# A nanobody interface on an AbiEi family antitoxin domain

The binder, a nanobody, covered a surface of helices and loops that mixed charged side chains with hydrophobic patches. The target was a type IV toxin-antitoxin system AbiEi family antitoxin domain-containing protein from Eubacteriales.

Target sequence: MKRPNYLEQIKKRIDTTEPGTVFIPSDFFDIAEAVKVNIYLNRLTENGELNRIKRGVFAKPRYSNLLNTNVPPRSDDMAKAIARNYGWTVVPCGDTALNMLGLSTQVPTVWLYVSDGPYKTYEADGITLKFKHTDNKNEITAVSYQTALVIQALKALGKENITDKEIRKLSKILSQSEKQKMLAESQRITEWVYGYIKKICVEG

Starting nanobody: QVQLQESGGGLVQPGGSLRLSCAASGSASFAPRQGWYRQPPGKQREWVATIYEDVKINYADSVKGRFAISRDNAKNTVYLQMNDLKPEDTAVYYCNARMQLGKSWGQGTQVTVSS

This is the structural model for those sequences.
Amino acid sequence: MKRPNYLEQIKKRIDTTEPGTVFIPSDFFDIAEAVKVNIYLNRLTENGELNRIKRGVFAKPRYSNLLNTNVPPRSDDMAKAIARNYGWTVVPCGDTALNMLGLSTQVPTVWLYVSDGPYKTYEADGITLKFKHTDNKNEITAVSYQTALVIQALKALGKENITDKEIRKLSKILSQSEKQKMLAESQRITEWVYGYIKKICVEG
Amino acid sequence: QVQLQESGGGLVQPGGSLRLSCAASGSASFAPRQGWYRQPPGKQREWVATIYEDVKINYADSVKGRFAISRDNAKNTVYLQMNDLKPEDTAVYYCNARMQLGKSWGQGTQVTVSS
């Protein structure tokens, strides 16, 4: 019987994804051993089929017709791939959370995340990602990503600065089932944040 | 609750056309990235086309020039116009939304190109 062609299997998996998809070697450990996966990803990079963003982080090229050039992956896609590589739970925070939920039009210069991993900063392809450690499991690992993101946005706005405008905007982007899930998951979080979550879930 | 609802699949002859629709609700209505994937019989799901919030569009090489993705923001609906269909386009077609709060998939619509 023929041996499996691991390079073809890795390439096929990459080929079925959208441009800009971010990969790490462990995304292919079900196909081949780590040493072989690294060799094959490097070979695909040399052939132009992947872009190396940084050591151990690869992206399927994404072409912009507007700019007539390849563009980097989205910051959030890069952050999630890095988190996946180390087994971290990560959630946007600060101005990043506000930007991602459409509560601010200001584009962050540094993409900021809270994480159950260590404090880390990554610079790649003109993008700066900063991961801040938190011990608060009730607000990051004990809740869904959606709930954690809303929690961080409310914290970024500040207890005294949240208006009906922000409440209505957050309520509009969540379905009833998403609201029910968020309300059920959030009972052990910071009390004033939970108070606003209740308002979001009631506001039509 | 279903946030994405596909429609427009069916049986078509080679060379024919179909237009798929994907109606979005809830957080999927505000997704900055929406697209189409397909799963051919006995194969894994594969990417077909993506439309971004800023109206940038990307297609898989296998469908470029034959398929066109578009979005009607007033209806919260993404379309996939499929022309010059071939038997290898036979698959269940899924719409997908990459939302601010995660991602969502529809239930799929069957497209069969019978020779």

All structures and binding outcomes here were computed, not measured. Numbering runs sequentially along each chain and follows no antibody scheme.

At the start, the binder's CDR1 lay against target K172, I173 and E178, and CDR3 against target M100 and L101. Binder Y37 and T50 hydrogen-bonded to target E18, while binder R33 and R98 formed salt bridges with target D77. Each variant was compared with the parent sequence, the best design up to that point.

## CDR1 beside target I173 and E178

Changing S to V at position 27 was predicted to weaken binding. Binder S27 had hydrogen-bonded to target E178 and paired backbone to backbone with target I173. Valine has no hydroxyl to offer a carboxylate, a possible cause, but the variant had no reliable pose to confirm this.

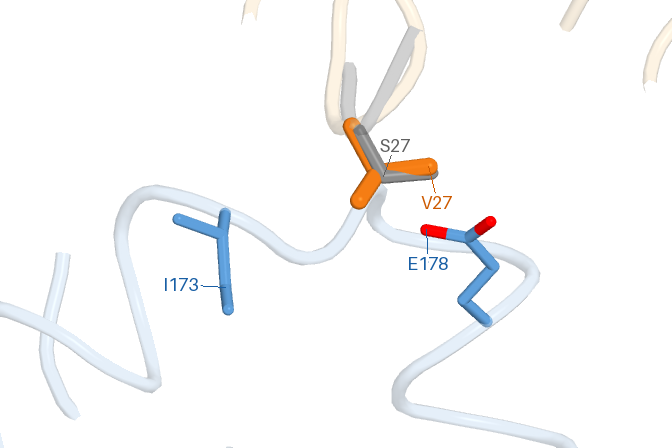
S to V at position 27, overlaid on the earlier pose near target I173 and E178, with the old side chain gray, the new one orange and target residues blue. Throughout, dashed lines are the polar contacts of just the one model drawn; the text counts only contacts that most of the models share.

The next variant combined S to M at position 27 with I to V at position 57, and its predicted binding was also weaker. Methionine likewise removed the hydroxyl, while binder I57 in CDR2 had only grazed target N65. The pose was uncertain, and neither change could be blamed separately.

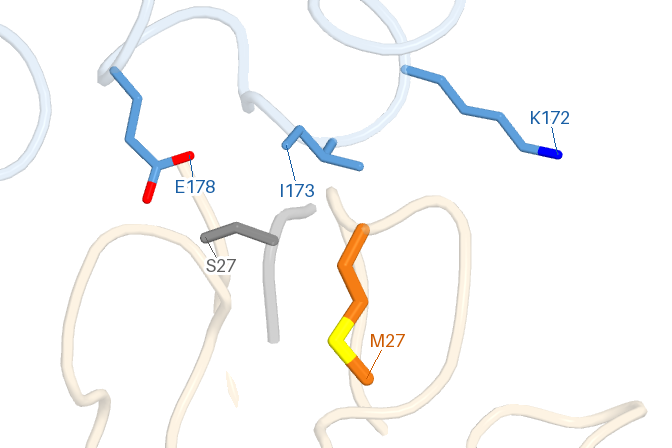
S to M at position 27, overlaid on the earlier pose near target K172, I173 and E178.

## CDR2 around target E18

The variant with Y to I at position 52 behaved as a poorer binder in the model. Binder Y52 had only brushed target E18, P19 and R62. With no dependable pose for the variant, those faint contacts did not explain the loss.

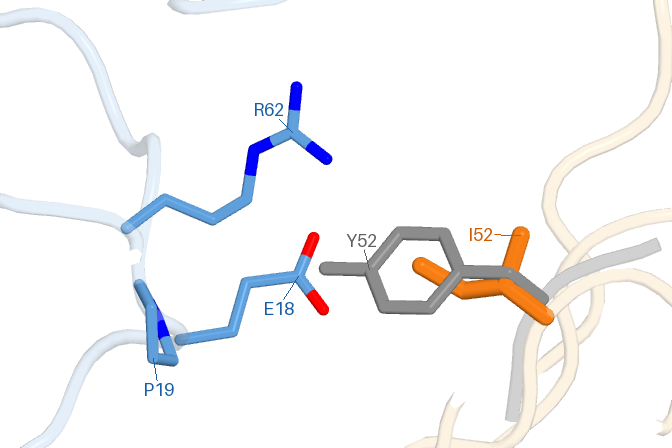
Y to I at position 52, with target E18, P19 and R62.

T to D at position 50 appeared to compromise predicted binding. Binder T50 had hydrogen-bonded to target E18, so aspartate probably put a repelling charge where a donor had been, although no trustworthy pose emerged. The starting sequence remained the parent.

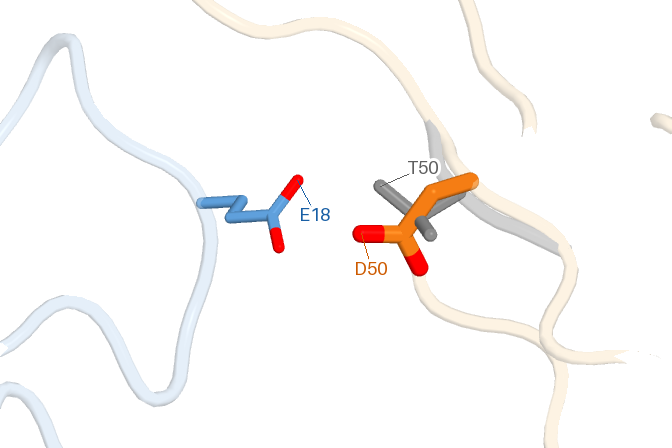
T to D at position 50, overlaid on the earlier pose beside target E18.

## Contacts with target Y63 and Y145

With N to Y at position 58 and Q to F at position 100, the nanobody was a better predicted binder. In CDR2, Y58 kept the hydrogen bond to the backbone of target Y63 and added packing against target P19 and R62. In CDR3, F100 gave up glutamine's hydrogen bond to the backbone of target M100, but still packed against target M100 and L101, reached target L149 and bonded through its backbone to target Y145. Either ring could have helped, and both were carried forward.

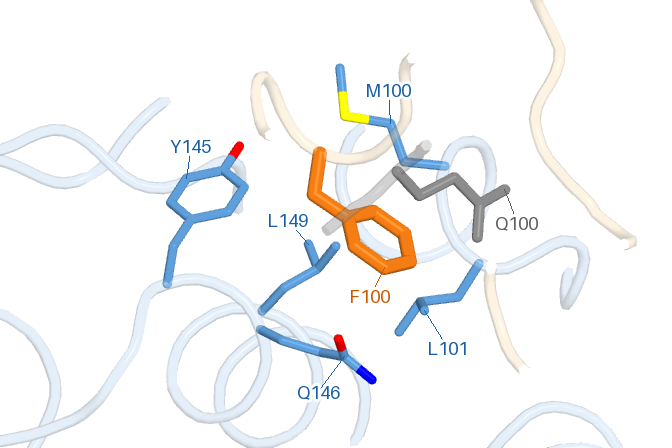
Q to F at position 100, with the old binder overlaid on the new pose, near target M100, L101, Y145, Q146 and L149.

Changing F to G at position 100 then gave much stronger predicted binding and a new parent sequence. The ring's packing disappeared, leaving glycine in faint contact with target D76, M100 and Y145. Elsewhere, binder F30 gained packing on target K172, the backbone of binder S27 bonded to target E178, and binder Y52 bonded to target E18. A small, flexible residue may have let the rest of the interface settle.

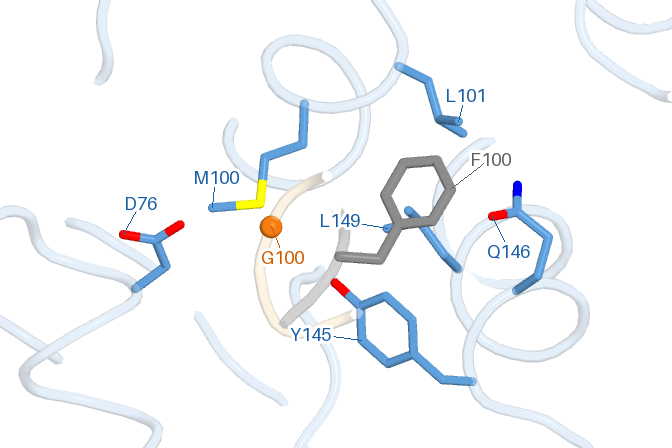
F to G at position 100, with target D76, M100, L101, Y145, Q146 and L149.

## CDR1 and CDR2 near target R74

P to F at position 32 was expected to make binding much worse. The CDR1 proline had no lasting target contact, whereas phenylalanine packed against target R74. However, binder F30 lost target K172, binder R33 lost a salt bridge with target D76, and binder Y52 lost its bond to target E18. Proline may have supported the loop shape suited to this pose.

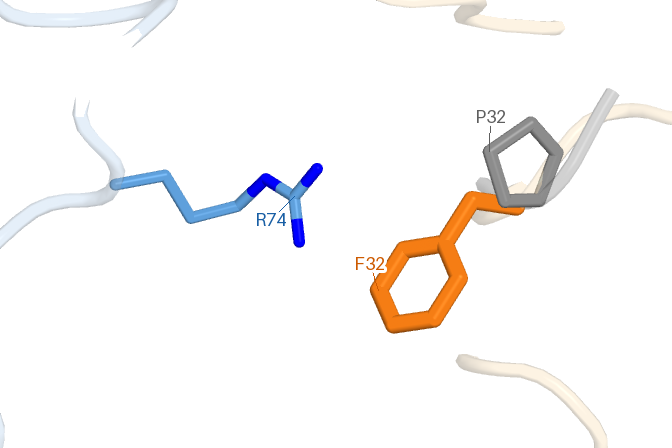
P to F at position 32, beside target R74.

For Y to K at position 52 together with L to V at position 101, computed binding was far weaker. Binder Y52 had bonded to target E18 and packed on target R74, which could repel a lysine. Binder L101 in CDR3 had by then settled against target D76, K80, V90, Y113 and Y145, a pocket the shorter valine might fill poorly. Neither idea was isolated, and the pose was unreliable.

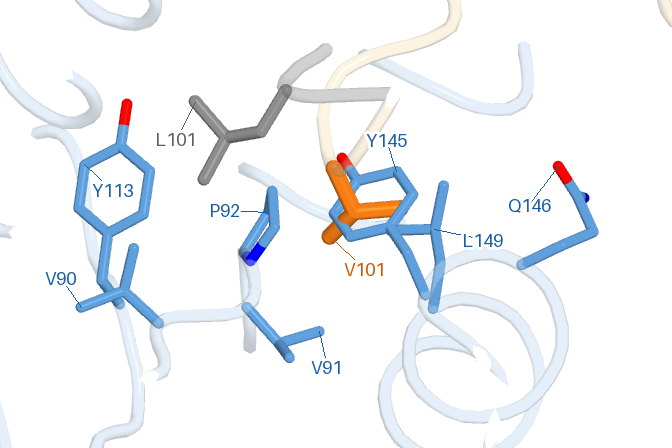
L to V at position 101, overlaid on the earlier pose near target V90, V91, P92, Y113, Y145, Q146 and L149.

## CDR3 between target D77 and Y145

The variant with R to K at position 98 and G to R at position 102 was modelled as a weaker binder. Binder R98 had formed salt bridges with target E18 and D77, but lysine kept only E18, perhaps for lack of arginine's broad charged tip. Binder R102 packed on target Y145, which glycine had scarcely touched. Either change could have been responsible.

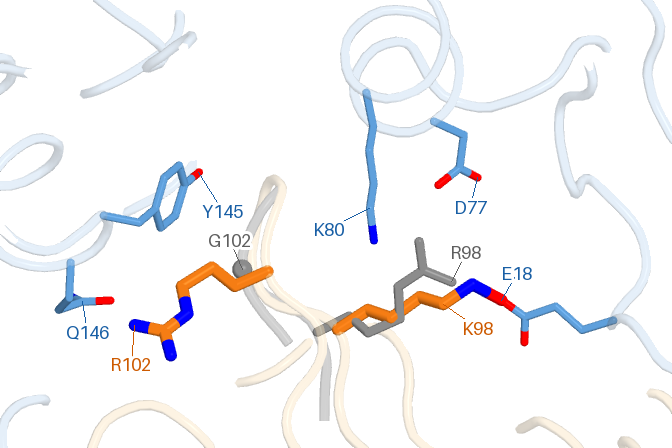
R to K at position 98 and G to R at position 102, with target E18, D77, K80, Y145 and Q146.

## CDR2 along the target's R62 to L66 loop

K to E at position 56 appeared to boost predicted binding, and this variant became the parent sequence. Lysine had made no stable contact. Glutamate packed against target S64 and hydrogen-bonded to it and to the backbone of target L66, consistent with a carboxylate accepting from hydroxyl and amide donors.

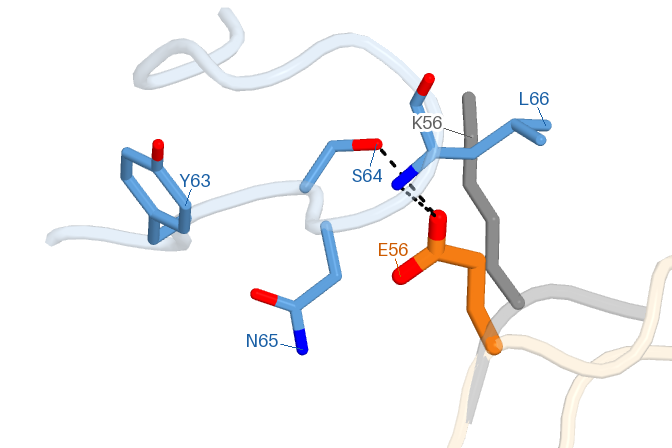
K to E at position 56, with target Y63, S64, N65 and L66.

With E to N at position 56, the nanobody was a worse predicted binder. Asparagine lost those hydrogen bonds and merely skimmed target R62, S64 and N65. Taken with the lysine result, this suggested that the site needed glutamate's reach, its negative charge or both.

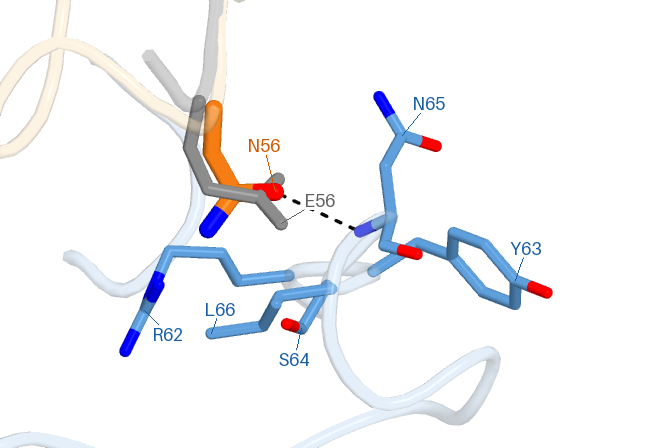
E to N at position 56, with target R62, Y63, S64, N65 and L66.

## The CDR3 turn and neighboring CDR1

Changing G to F at position 100 plausibly weakened binding in the model. The ring packed on target M100, which glycine had hardly reached, but binder F30 lost target K172 and binder Y37 lost its bond to target E18. As before, bulk here seemed to cost contacts elsewhere.

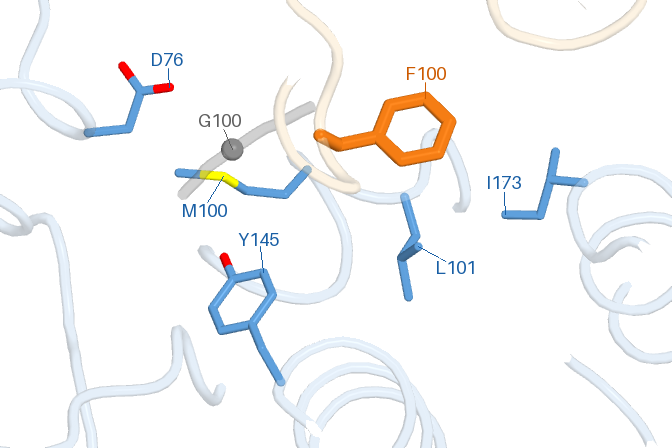
G to F at position 100, with target D76, M100, L101, Y145 and I173.

G to P at position 102 was predicted to bind less well. Proline turned a glancing contact with target Y145 into packing, but binder L101 lost target D76 and binder Y37 lost its bond to target E18. Both replacements tried here added bulk and restricted the backbone, so the turn may have needed glycine.

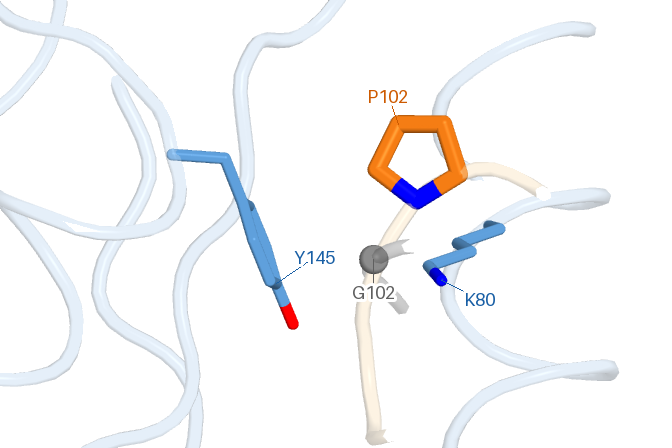
G to P at position 102, with target K80 and Y145.

When P to F at position 32 was paired with G to F at position 100, computed binding was on par with the parent sequence, which was retained. Where the old residues had made little contact, binder F32 packed on target R74 and binder F100 on target M100, L101 and G102. The pose shifted, with binder Y52 gaining contacts at target P19 and R62, while binder Q3 and S27 lost bonds in the region of target I173 and E178. Each change had been unfavorable alone, so the new placement may have accommodated the pair.

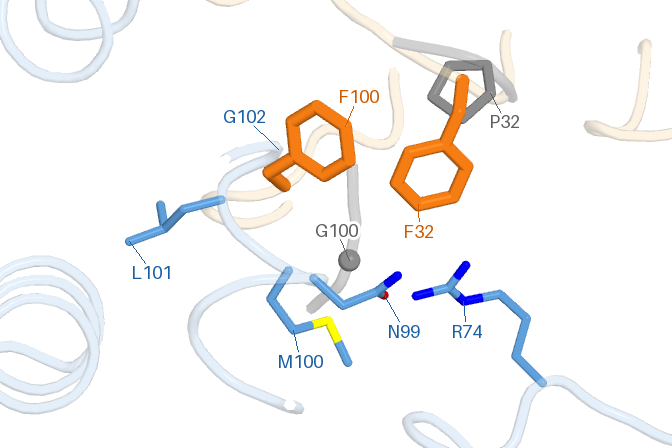
G to F at position 100 and P to F at position 32, with the old binder overlaid on the new pose, near target R74, N99, M100, L101 and G102.

The variant with F to L at position 30 behaved as a roughly equivalent binder in the model and was not carried forward. Leucine kept the packing on target I173 but lost target K172, suggesting that a smaller hydrophobic side chain sufficed.

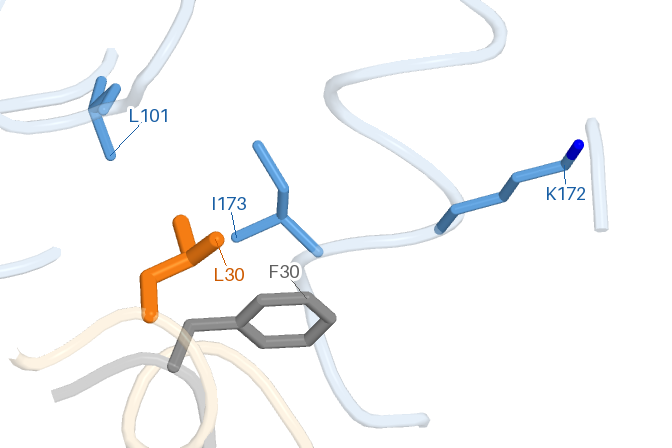
F to L at position 30, with target L101, K172 and I173.

## The complete interface

The best design carried K to E at position 56, N to Y at position 58 and Q to G at position 100. It was predicted to bind far better than the starting nanobody, with a confidently modelled interface.

Final nanobody: QVQLQESGGGLVQPGGSLRLSCAASGSASFAPRQGWYRQPPGKQREWVATIYEDVEIYYADSVKGRFAISRDNAKNTVYLQMNDLKPEDTAVYYCNARMGLGKSWGQGTQVTVSS

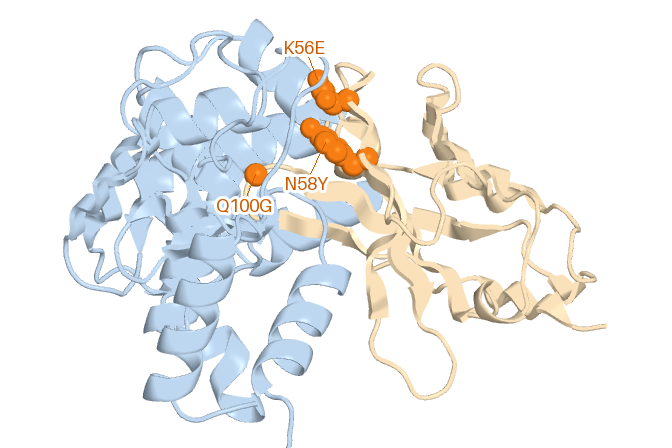
The final complex, with the target pale blue, the binder pale orange and the side chains that differ from the start as orange spheres.

The predictions favored hydrogen-bond donors and positive charges around target E18 and D77, supplied by binder R33, Y37, T50 and R98. Along the target's R62 to L66 loop, they favored glutamate at binder position 56. Binder Y58 packed beside that loop and binder L101 against target V90, Y113 and Y145, though neither was tested alone. Near target I173 and E178, the preferred side chains were a small hydroxyl at binder position 27 and phenylalanine or leucine at 30. Binder W47 held target T16 to P19 but was never varied.

The predictions also favored keeping binder Y52, P32 and the glycines at 100 and 102. They argued against an acid at binder position 50, a hydrophobic residue at 27, and a lone phenylalanine substitution at 32 or 100, where added packing came with lost contacts elsewhere.